# Reading a nanobody's interface with a HAD-IA family hydrolase

The binder covers a surface near the C-terminus of a HAD-IA family hydrolase from Vagococcus sp., made up of short strands, their neighboring loops and the closing helix. A prediction model supplies all the structures and binding changes described here, and none comes from a laboratory measurement.

Target sequence: MRKIILFDLDGTLIESGEGIINSLHYAIEKMGLPEQTSEDLRVLIGPPLLEQFMSYFDLTKEEAKKAVTFYHERYHPVGLYEGKPYQGIEHMLKELSEKGYILGVASSKPQHLVEEILQHVNYTHYFTLIVGSGEGDIRNTKRAVIKEALREVSFDEKSDNVWMIGDKEHDVLGAREVGVLCVSVLYGYGTKEEIESVSPLVIVQTVEKLHQLLLTF

Starting nanobody: QVQLQESGGGLVQAGSSLRLACAATGSILSIKMMGWYRQAPGKQRGMVAIILITGLEIYADSVKGRFTISRDNAKNTVYLQMNSLKPEDTATYYCHALILTSNGGYKKLNQYWGQGTQVTVSS

Folding the sequences together gives this model.
């Protein structure tokens, strides 16, 4: 029996909000969009960026693509490095790995950025698989990245167990669409109200509680 | 093969108490997690309280301080003591467990659910 744990990146493994929000401010200014507070922008952390520009600012797909380009002008050289792992994450990853858990990342962030962040914090070696979004419409939803992660590990529903770990409602909903149970954490960027509204299977408040829960799996 | 049997639901007035019980029976190697979930009409099923094999208890915020989960390991039974009941606690309560079983020499950790027991709290 294999035990597979899929983690979201931003707000689950990495405290990455500063870099994301600063890069959103840059894109908003360059696009001439209405100013937002940093607190207002926190709701945009996690879901696919293109979709967020379209829905939050009522942009066309082409306008949103331009905003994403501006966002990456700051995010790639600066924002990508404005983050750190939450306290206790490495201890958890190490112990799960030593006990034979298969660890993966399933993020809607572009594949190469996910890989770069994990390399920057020296976490790459903990993960058997790392799945982010592709170019254009390729693998651009949480559902799609989780589905691809299951394919990459040759998931066998009969003999394997898998859980998704995330901090936002889209993690719960994306996992549900693929038939994967989701554990929600409250230490990230999702609000308690947001997470409770989508009814994840388990809600934990801290990295330590998450760690203790996963060890019983 | 493995079955969960709930008992203890009912209709009570606000401020009252109820105690739910759930017994696991069948071919069980170990129980990793056991507890209670609830579903009100038109809502999705949500966690109320669970207890892990290690003894760690996890509660939904809405029930902390009012509900207490406990376990009798000898009987593979968990209990939910529900005090200070409120109308918003009205729901079908389902026993849930993650249980390690053996099938043909092959071990698998599976999910199990009870049939549900109705709890109705009148104002």
């Amino acid at each position: 029996m294999r035990k597979i744990i899929l983690f979201d990146l931003d707000g689950t493994l990495i405290e990455s909000g500063e870099g994301i929000i600063n890069s959103l401010h840059y894109a908003i200014e360059k696009m001439g969009l209405p100013e937002q507070t940093s607190e207002d922008l926190r709701v945009l952390i996690g879901p696919p960026l293109l979709e967020q520009f379209m829905s939050y600012f009522d942009l066309t797909k082409e306008e949103a693509k331009k905003a994403v380009t501006f966002y990456h002008e700051r995010y790639h050289p600066v924002g990508l490095y404005e983050g750190k792992p939450y306290q206790g994450i490495e201890h958890m990853l190490k112990e799960l790995s030593e006990k034979g858990y298969i660890l993966g990342v399933a993020s809607s962030k572009p594949q190469h950025l996910v890989e770069e962040i994990l390399q920057h914090v020296n976490y790459t070696h903990y993960f058997t698989l790392i799945v982010g979004s592709g170019e254009g419409d390729i693998r651009n939803t949480k559902r799609a990245v989780i589905k691809e992660a299951l394919r990459e590990v040759s998931f066998d529903e009969k003999s394997d167990n898998v859980w998704m770990i995330g901090d936002k409602e889209h993690d719960v909903l994306g996992a549900r669409e693929v038939g994967v149970l989701c554990v929600s954490v409250l230490y990230g960027y999702g609000t308690k109200e947001e997470i409770e509204s989508v009814s994840p299977l388990v809600i934990v408040q801290t990295v330590e509680k998450l760690h203790q829960l996963l060890l019983t799996f | 093969q493995v079955q969960l049997q709930e008992s203890g639901g009912g209709l009570v007035q606000a401020g009252s108490s109820l105690r739910l019980a759930c017994a696991a029976t069948g071919s069980i190697l170990s129980i990793k997690m056991m507890g209670w979930y609830r579903q009100a009409p038109g809502k999705q099923r949500g966690m109320v309280a669970i207890i892990l094999i290690t003894g760690l208890e996890i509660y939904a915020d809405s029930v902390k301080g009012r509900f207490t989960i406990s376990r009798d390991n000898a009987k593979n039974t968990v209990y939910l003591q529900m005090n200070s009941l409120k109308p918003e606690d009205t729901a079908t309560y389902y026993c849930h467990a993650l249980i390690l079983t053996s099938n043909g020499g092959y071990k698998k950790l599976n999910q199990y659910w009870g049939q549900g027991t109705q709890v109705t709290v009148s104002s």

Residues are numbered sequentially along each chain, without an antibody numbering scheme. Each mutant carries one new nanobody mutation and is compared with the current lead, the best design up to that point.

## CDR2 at the helix and strand

L52E puts a glutamate in place of the CDR2 leucine that rests on target Leu213 and Thr216. The mutant is expected to be a much weaker binder. The model cannot place it with confidence, probably because a carboxylate gives up water against this helix face without finding a partner.

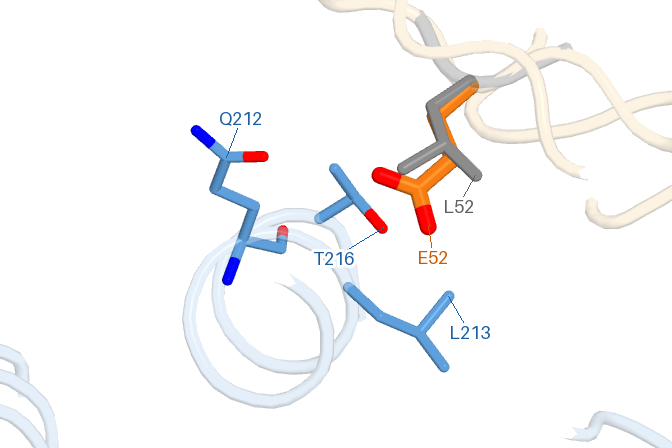
L52E overlaid on the current lead's pose near target Gln212, Leu213 and Thr216, with the old side chain gray, the new one orange and target residues blue. The close-ups each come from a single predicted structure, whose polar contacts are dashed; the discussion ignores those that don't recur across predictions.

I58F enlarges a CDR2 residue that only grazes target Ile203 and Val204. This is predicted to boost binding, and the mutant becomes the current lead. Phe58 lies against target Val204 and Lys209, suggesting that the ring fills space between strand and helix that isoleucine leaves open.

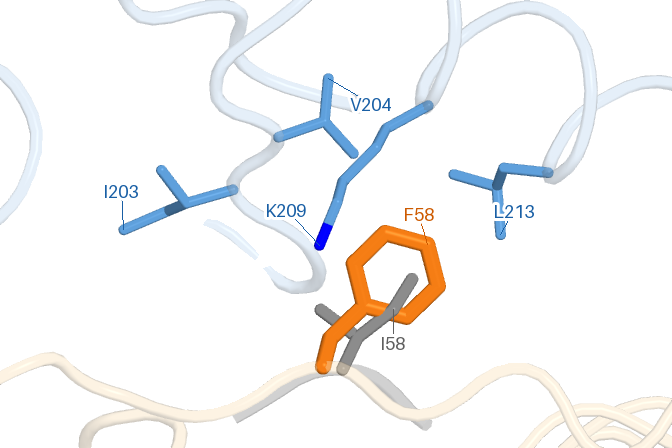
I58F beside target Ile203, Val204, Lys209 and Leu213.

## CDR3 and the target's loops

In CDR3, Y106V replaces a tyrosine that leans on target Ser159. The result is a better predicted binder, so the mutation is kept alongside I58F. Val106 touches the same serine, leaving the gain unexplained by contacts, though a compact side chain may be easier to accommodate here.

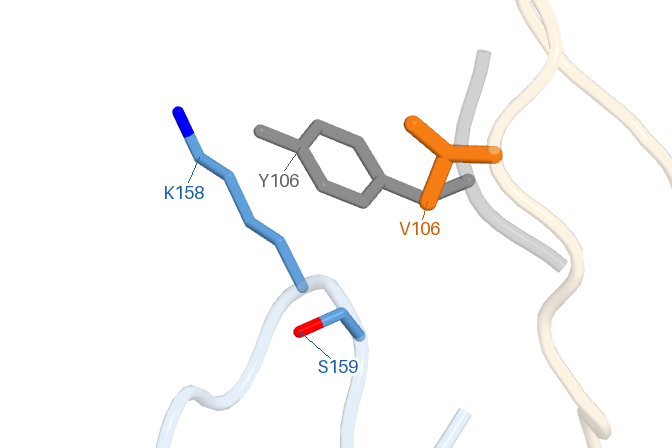
Y106V beside target Lys158 and Ser159.

Q111V shortens the CDR3 glutamine that meets target Leu181. It is predicted to destabilize the complex severely, and no reliable pose emerges. A hydrophobic neighbor does not guarantee that valine will fit: glutamine's reach, flexibility or polar tip may be needed.

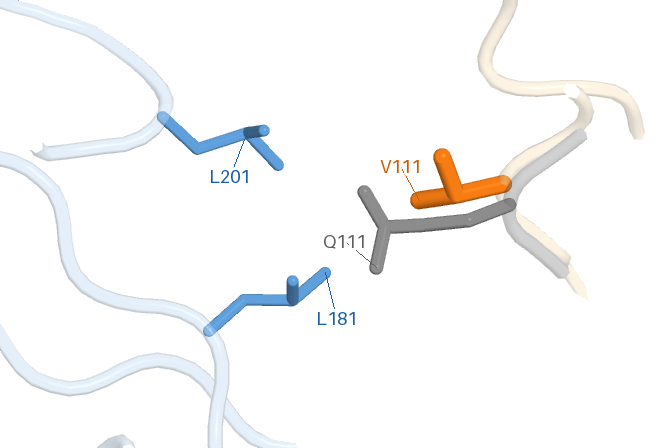
Q111V beside target Leu181 and Leu201.

## The helix rim

L56K brings a positive charge to CDR2, where leucine sits against target Gln212. The mutant is a far poorer predicted binder, with no dependable placement. Losing leucine's nonpolar contact is a likely cause, perhaps compounded by repulsion from target Lys209.

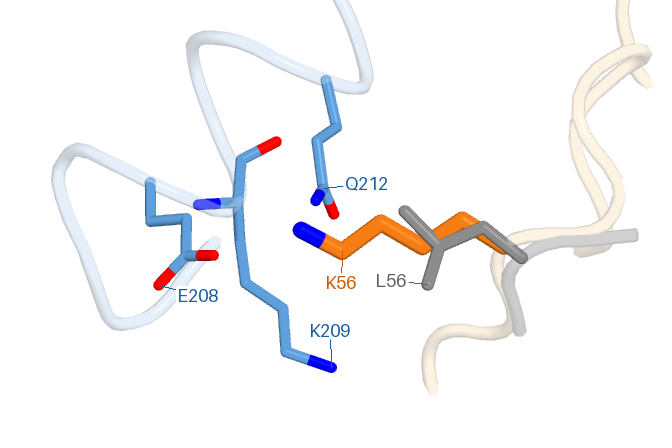
L56K overlaid on the current lead's pose near target Glu208, Lys209 and Gln212.

## CDR3 over the hydrophobic patch

Q111P swaps the glutamine on target Leu181 for proline, and is predicted to diminish binding. Pro111 makes no lasting target contact. Binder Lys108 and Leu109 pick up target Asn161 and Phe217, but binder Met33 loses target Val202, while binder Tyr37 and His96 lose target Leu201. Proline's constrained backbone may shift the nanobody's seating.

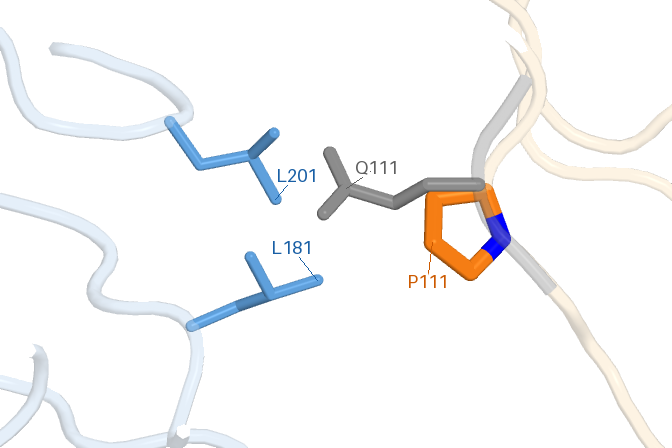
Q111P beside target Leu181 and Leu201.

L98N makes a polar residue of the CDR3 leucine nestled against target Trp163 and Phe217. A much weaker binder is expected. Asn98 only skims the two rings, and binder Met33 loses target Val202, although binder Leu109 gains Phe217. A small amide is probably poor cover for this aromatic surface.

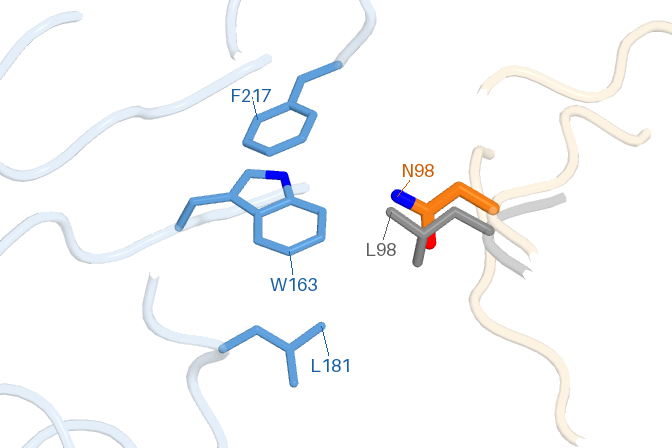
L98N beside target Trp163, Leu181 and Phe217.

## CDR2 along the strand and helix

I50F places a ring where a CDR2 isoleucine contacts target Val202. This is predicted to diminish binding sharply, and the model finds no convincing pose. Both side chains are hydrophobic, so bulk or shape is the likelier problem.

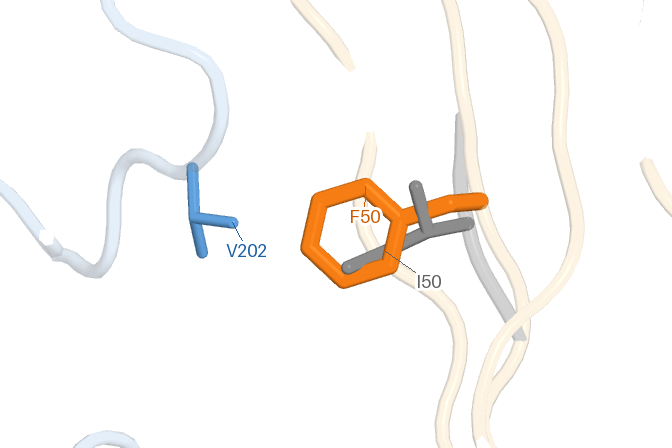
I50F beside target Val202.

F58W enlarges the ring lying on target Val204 and Lys209. The mutant is a poorer predicted binder. Trp58 keeps both partners and adds target Leu213, while binder Ile53 gains target Thr216. The added contacts do not explain the decline; the indole may simply fit less comfortably than phenylalanine.

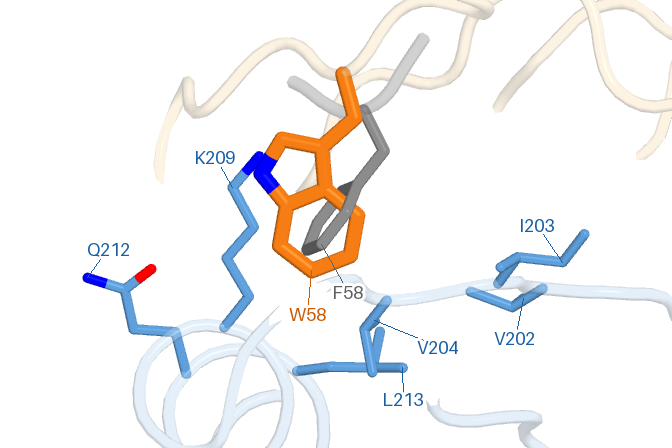
F58W among target Val202, Ile203, Val204, Lys209, Gln212 and Leu213.

L52V trims the leucine on target Leu213 and Thr216. Predicted binding is essentially unchanged, and the current lead stays. Val52 retains only Thr216, but binder Phe58 now reaches Leu213, which may make up the difference.

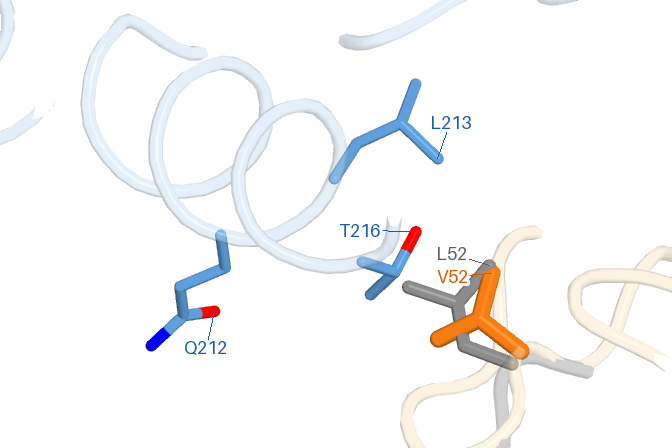
L52V beside target Gln212, Leu213 and Thr216.

F58D exchanges the ring on target Val204 and Lys209 for aspartate. The mutation is predicted to destabilize the complex greatly, leaving its pose uncertain. An acid might seem a natural partner for lysine, but Phe58 probably uses the lysine's hydrocarbon stem and the valine as one nonpolar surface.

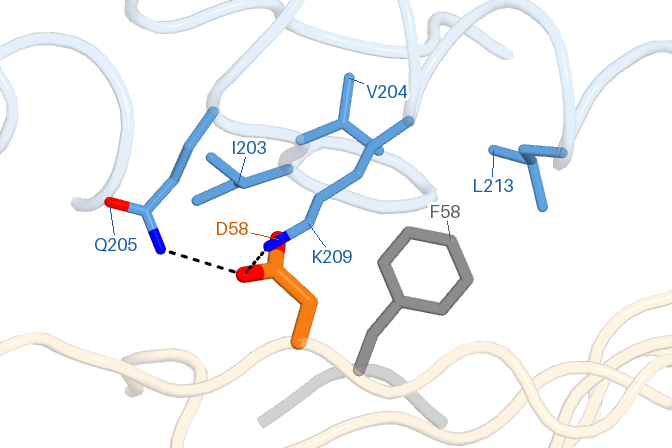
F58D among target Ile203, Val204, Gln205, Lys209 and Leu213.

L52I moves the branch point of the side chain facing target Leu213 and Thr216. The mutant is expected to bind about as well as the current lead and is not adopted. Ile52 keeps both contacts, while binder Ile53 gains target Thr216 and binder Leu109 gains target Phe217. Taken with valine and glutamate, this suggests that aliphatic character matters more here than exact shape.

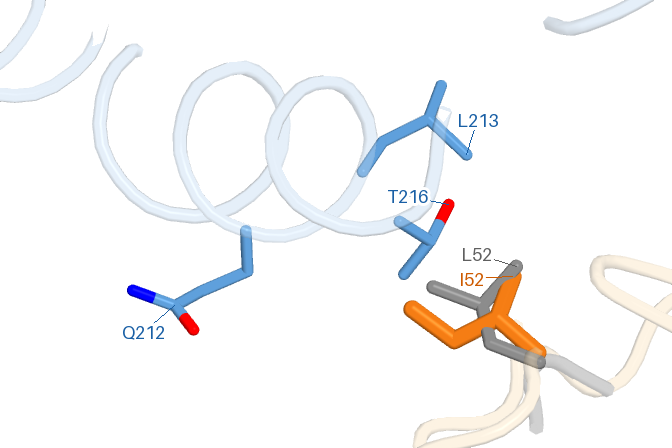
L52I beside target Gln212, Leu213 and Thr216.

L56N substitutes an amide for the leucine on target Gln212, and is expected to give a weaker binder. Asn56 hydrogen-bonds to that glutamine, while binder Val106 loses target Ser159. An exposed hydrogen bond competes with water and may be worth less than leucine's packing, consistent with the lysine result.

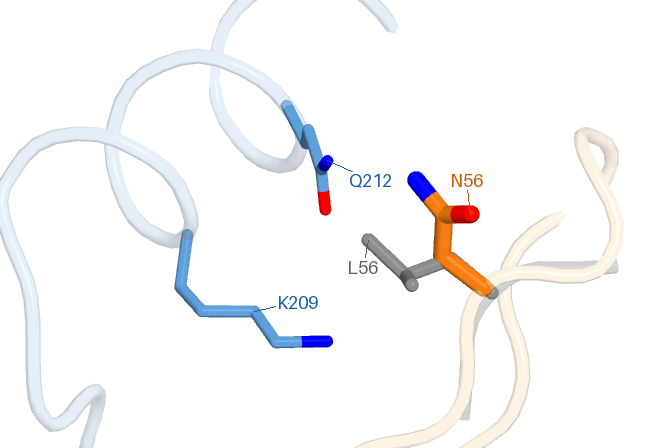
L56N beside target Lys209 and Gln212.

## The two stems of CDR3

Q111Y sets an aromatic ring where glutamine touches target Leu181. The mutant is a much poorer predicted binder. It docks differently, with Tyr111 hydrogen-bonding to the backbone of target His76 and contacting target Leu80, His112, Leu113 and Glu116. Like valine and proline, tyrosine seems unable to take over glutamine's role in the original arrangement.

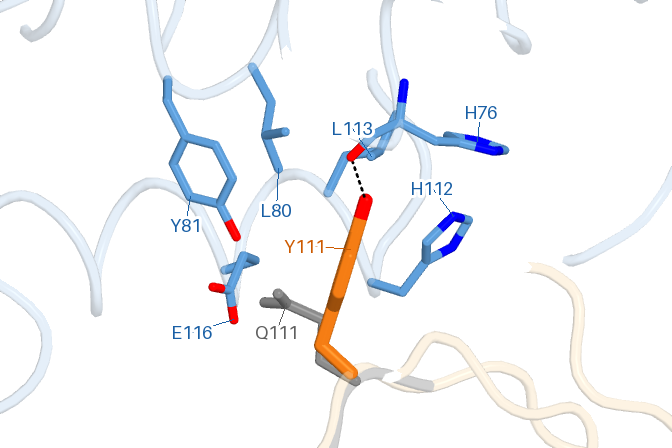
Q111Y with the two binders superimposed, near target His76, Leu80, Tyr81, His112, Leu113 and Glu116.

L98P introduces proline in place of the leucine on target Trp163 and Phe217. A steep loss of binding is predicted, with no trustworthy pose. Proline, like asparagine, probably covers the rings poorly, and it may also distort the CDR3 backbone.

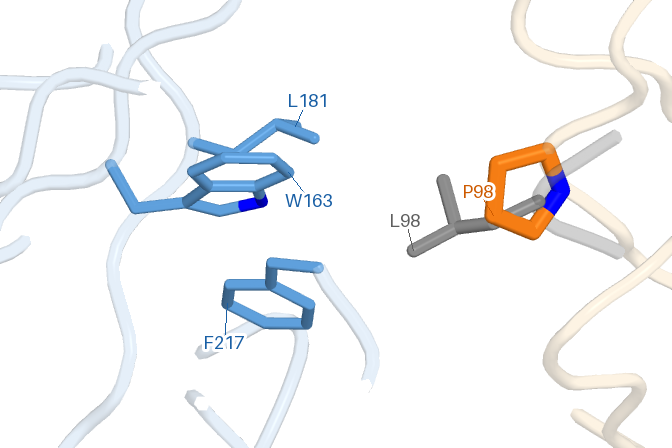
L98P beside target Trp163, Leu181 and Phe217.

N110Y alters a CDR3 asparagine that has no consistent target contact. The mutation is predicted to stabilize the complex and joins the current lead. Tyr110 merely brushes target Lys158. Binder Lys108 trades Lys158 for target Asn161, binder Leu109 gains target Phe217, and binder Leu98 loses target Trp163. These mixed shifts offer no clear explanation, though the ring may help settle the loop.

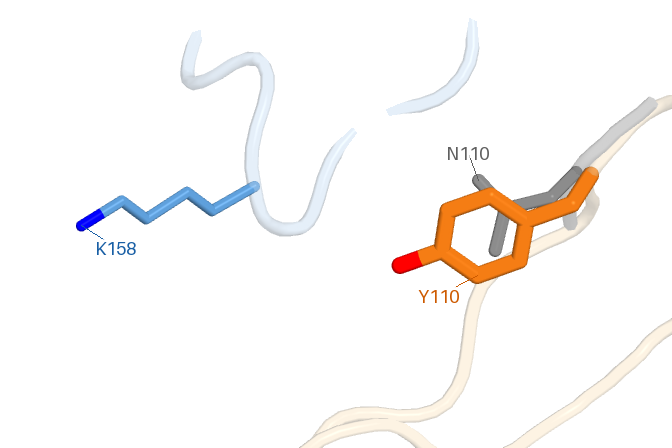
N110Y beside target Lys158.

H96V removes the histidine ring resting on target Leu201 at the base of CDR3. This mutant is expected to be a far weaker binder. Val96 has no stable target contact, and binder Tyr37 also loses Leu201, suggesting that histidine and tyrosine hold that leucine together.

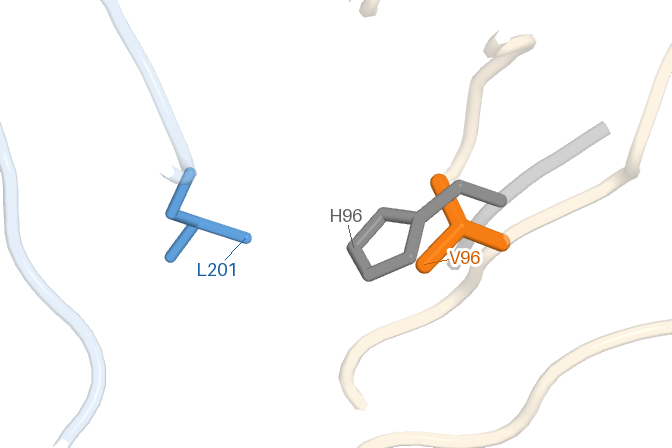
H96V beside target Leu201.

## The interface as a whole

The best design combines I58F, Y106V and N110Y. It is a much better predicted binder than the starting nanobody, and its interface is modelled with confidence.

Final nanobody: QVQLQESGGGLVQAGSSLRLACAATGSILSIKMMGWYRQAPGKQRGMVAIILITGLEFYADSVKGRFTISRDNAKNTVYLQMNSLKPEDTATYYCHALILTSNGGVKKLYQYWGQGTQVTVSS

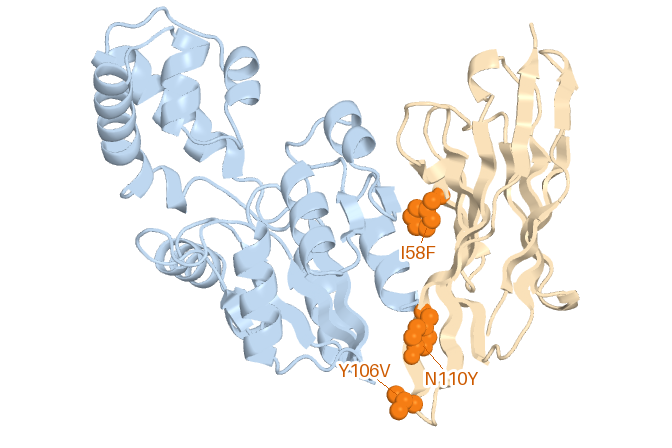
The final complex, with the target pale blue, the binder pale orange and side chains that differ from the start shown as orange spheres.

The predictions favor close, mostly nonpolar coverage of this target. Binder Tyr37 and His96 hold target Leu201, while binder Met33, Met47 and Ile50 surround target Val202. Binder Leu98 and Leu109 between them cover target Phe217 and Trp163. Polar contacts supplement this core, including an untested salt bridge from binder Asp61 to target Lys192.

Along the helix, the favored side chains are leucine, isoleucine or valine at binder position 52, leucine at 56, and phenylalanine at 58 against target Val204 and Lys209. In CDR3, the predictions prefer valine at 106, tyrosine at 110 and the original glutamine at 111, facing target Leu181.

They argue against the charges tried at 52, 56 and 58, asparagine at 56 or 98, and proline at 98 or 111. Hydrophobicity alone is not enough, since phenylalanine at 50, tryptophan at 58 and valine at 96 or 111 all lower predicted binding. This surface appears to want side chains matched to each site in size and shape as well as chemistry.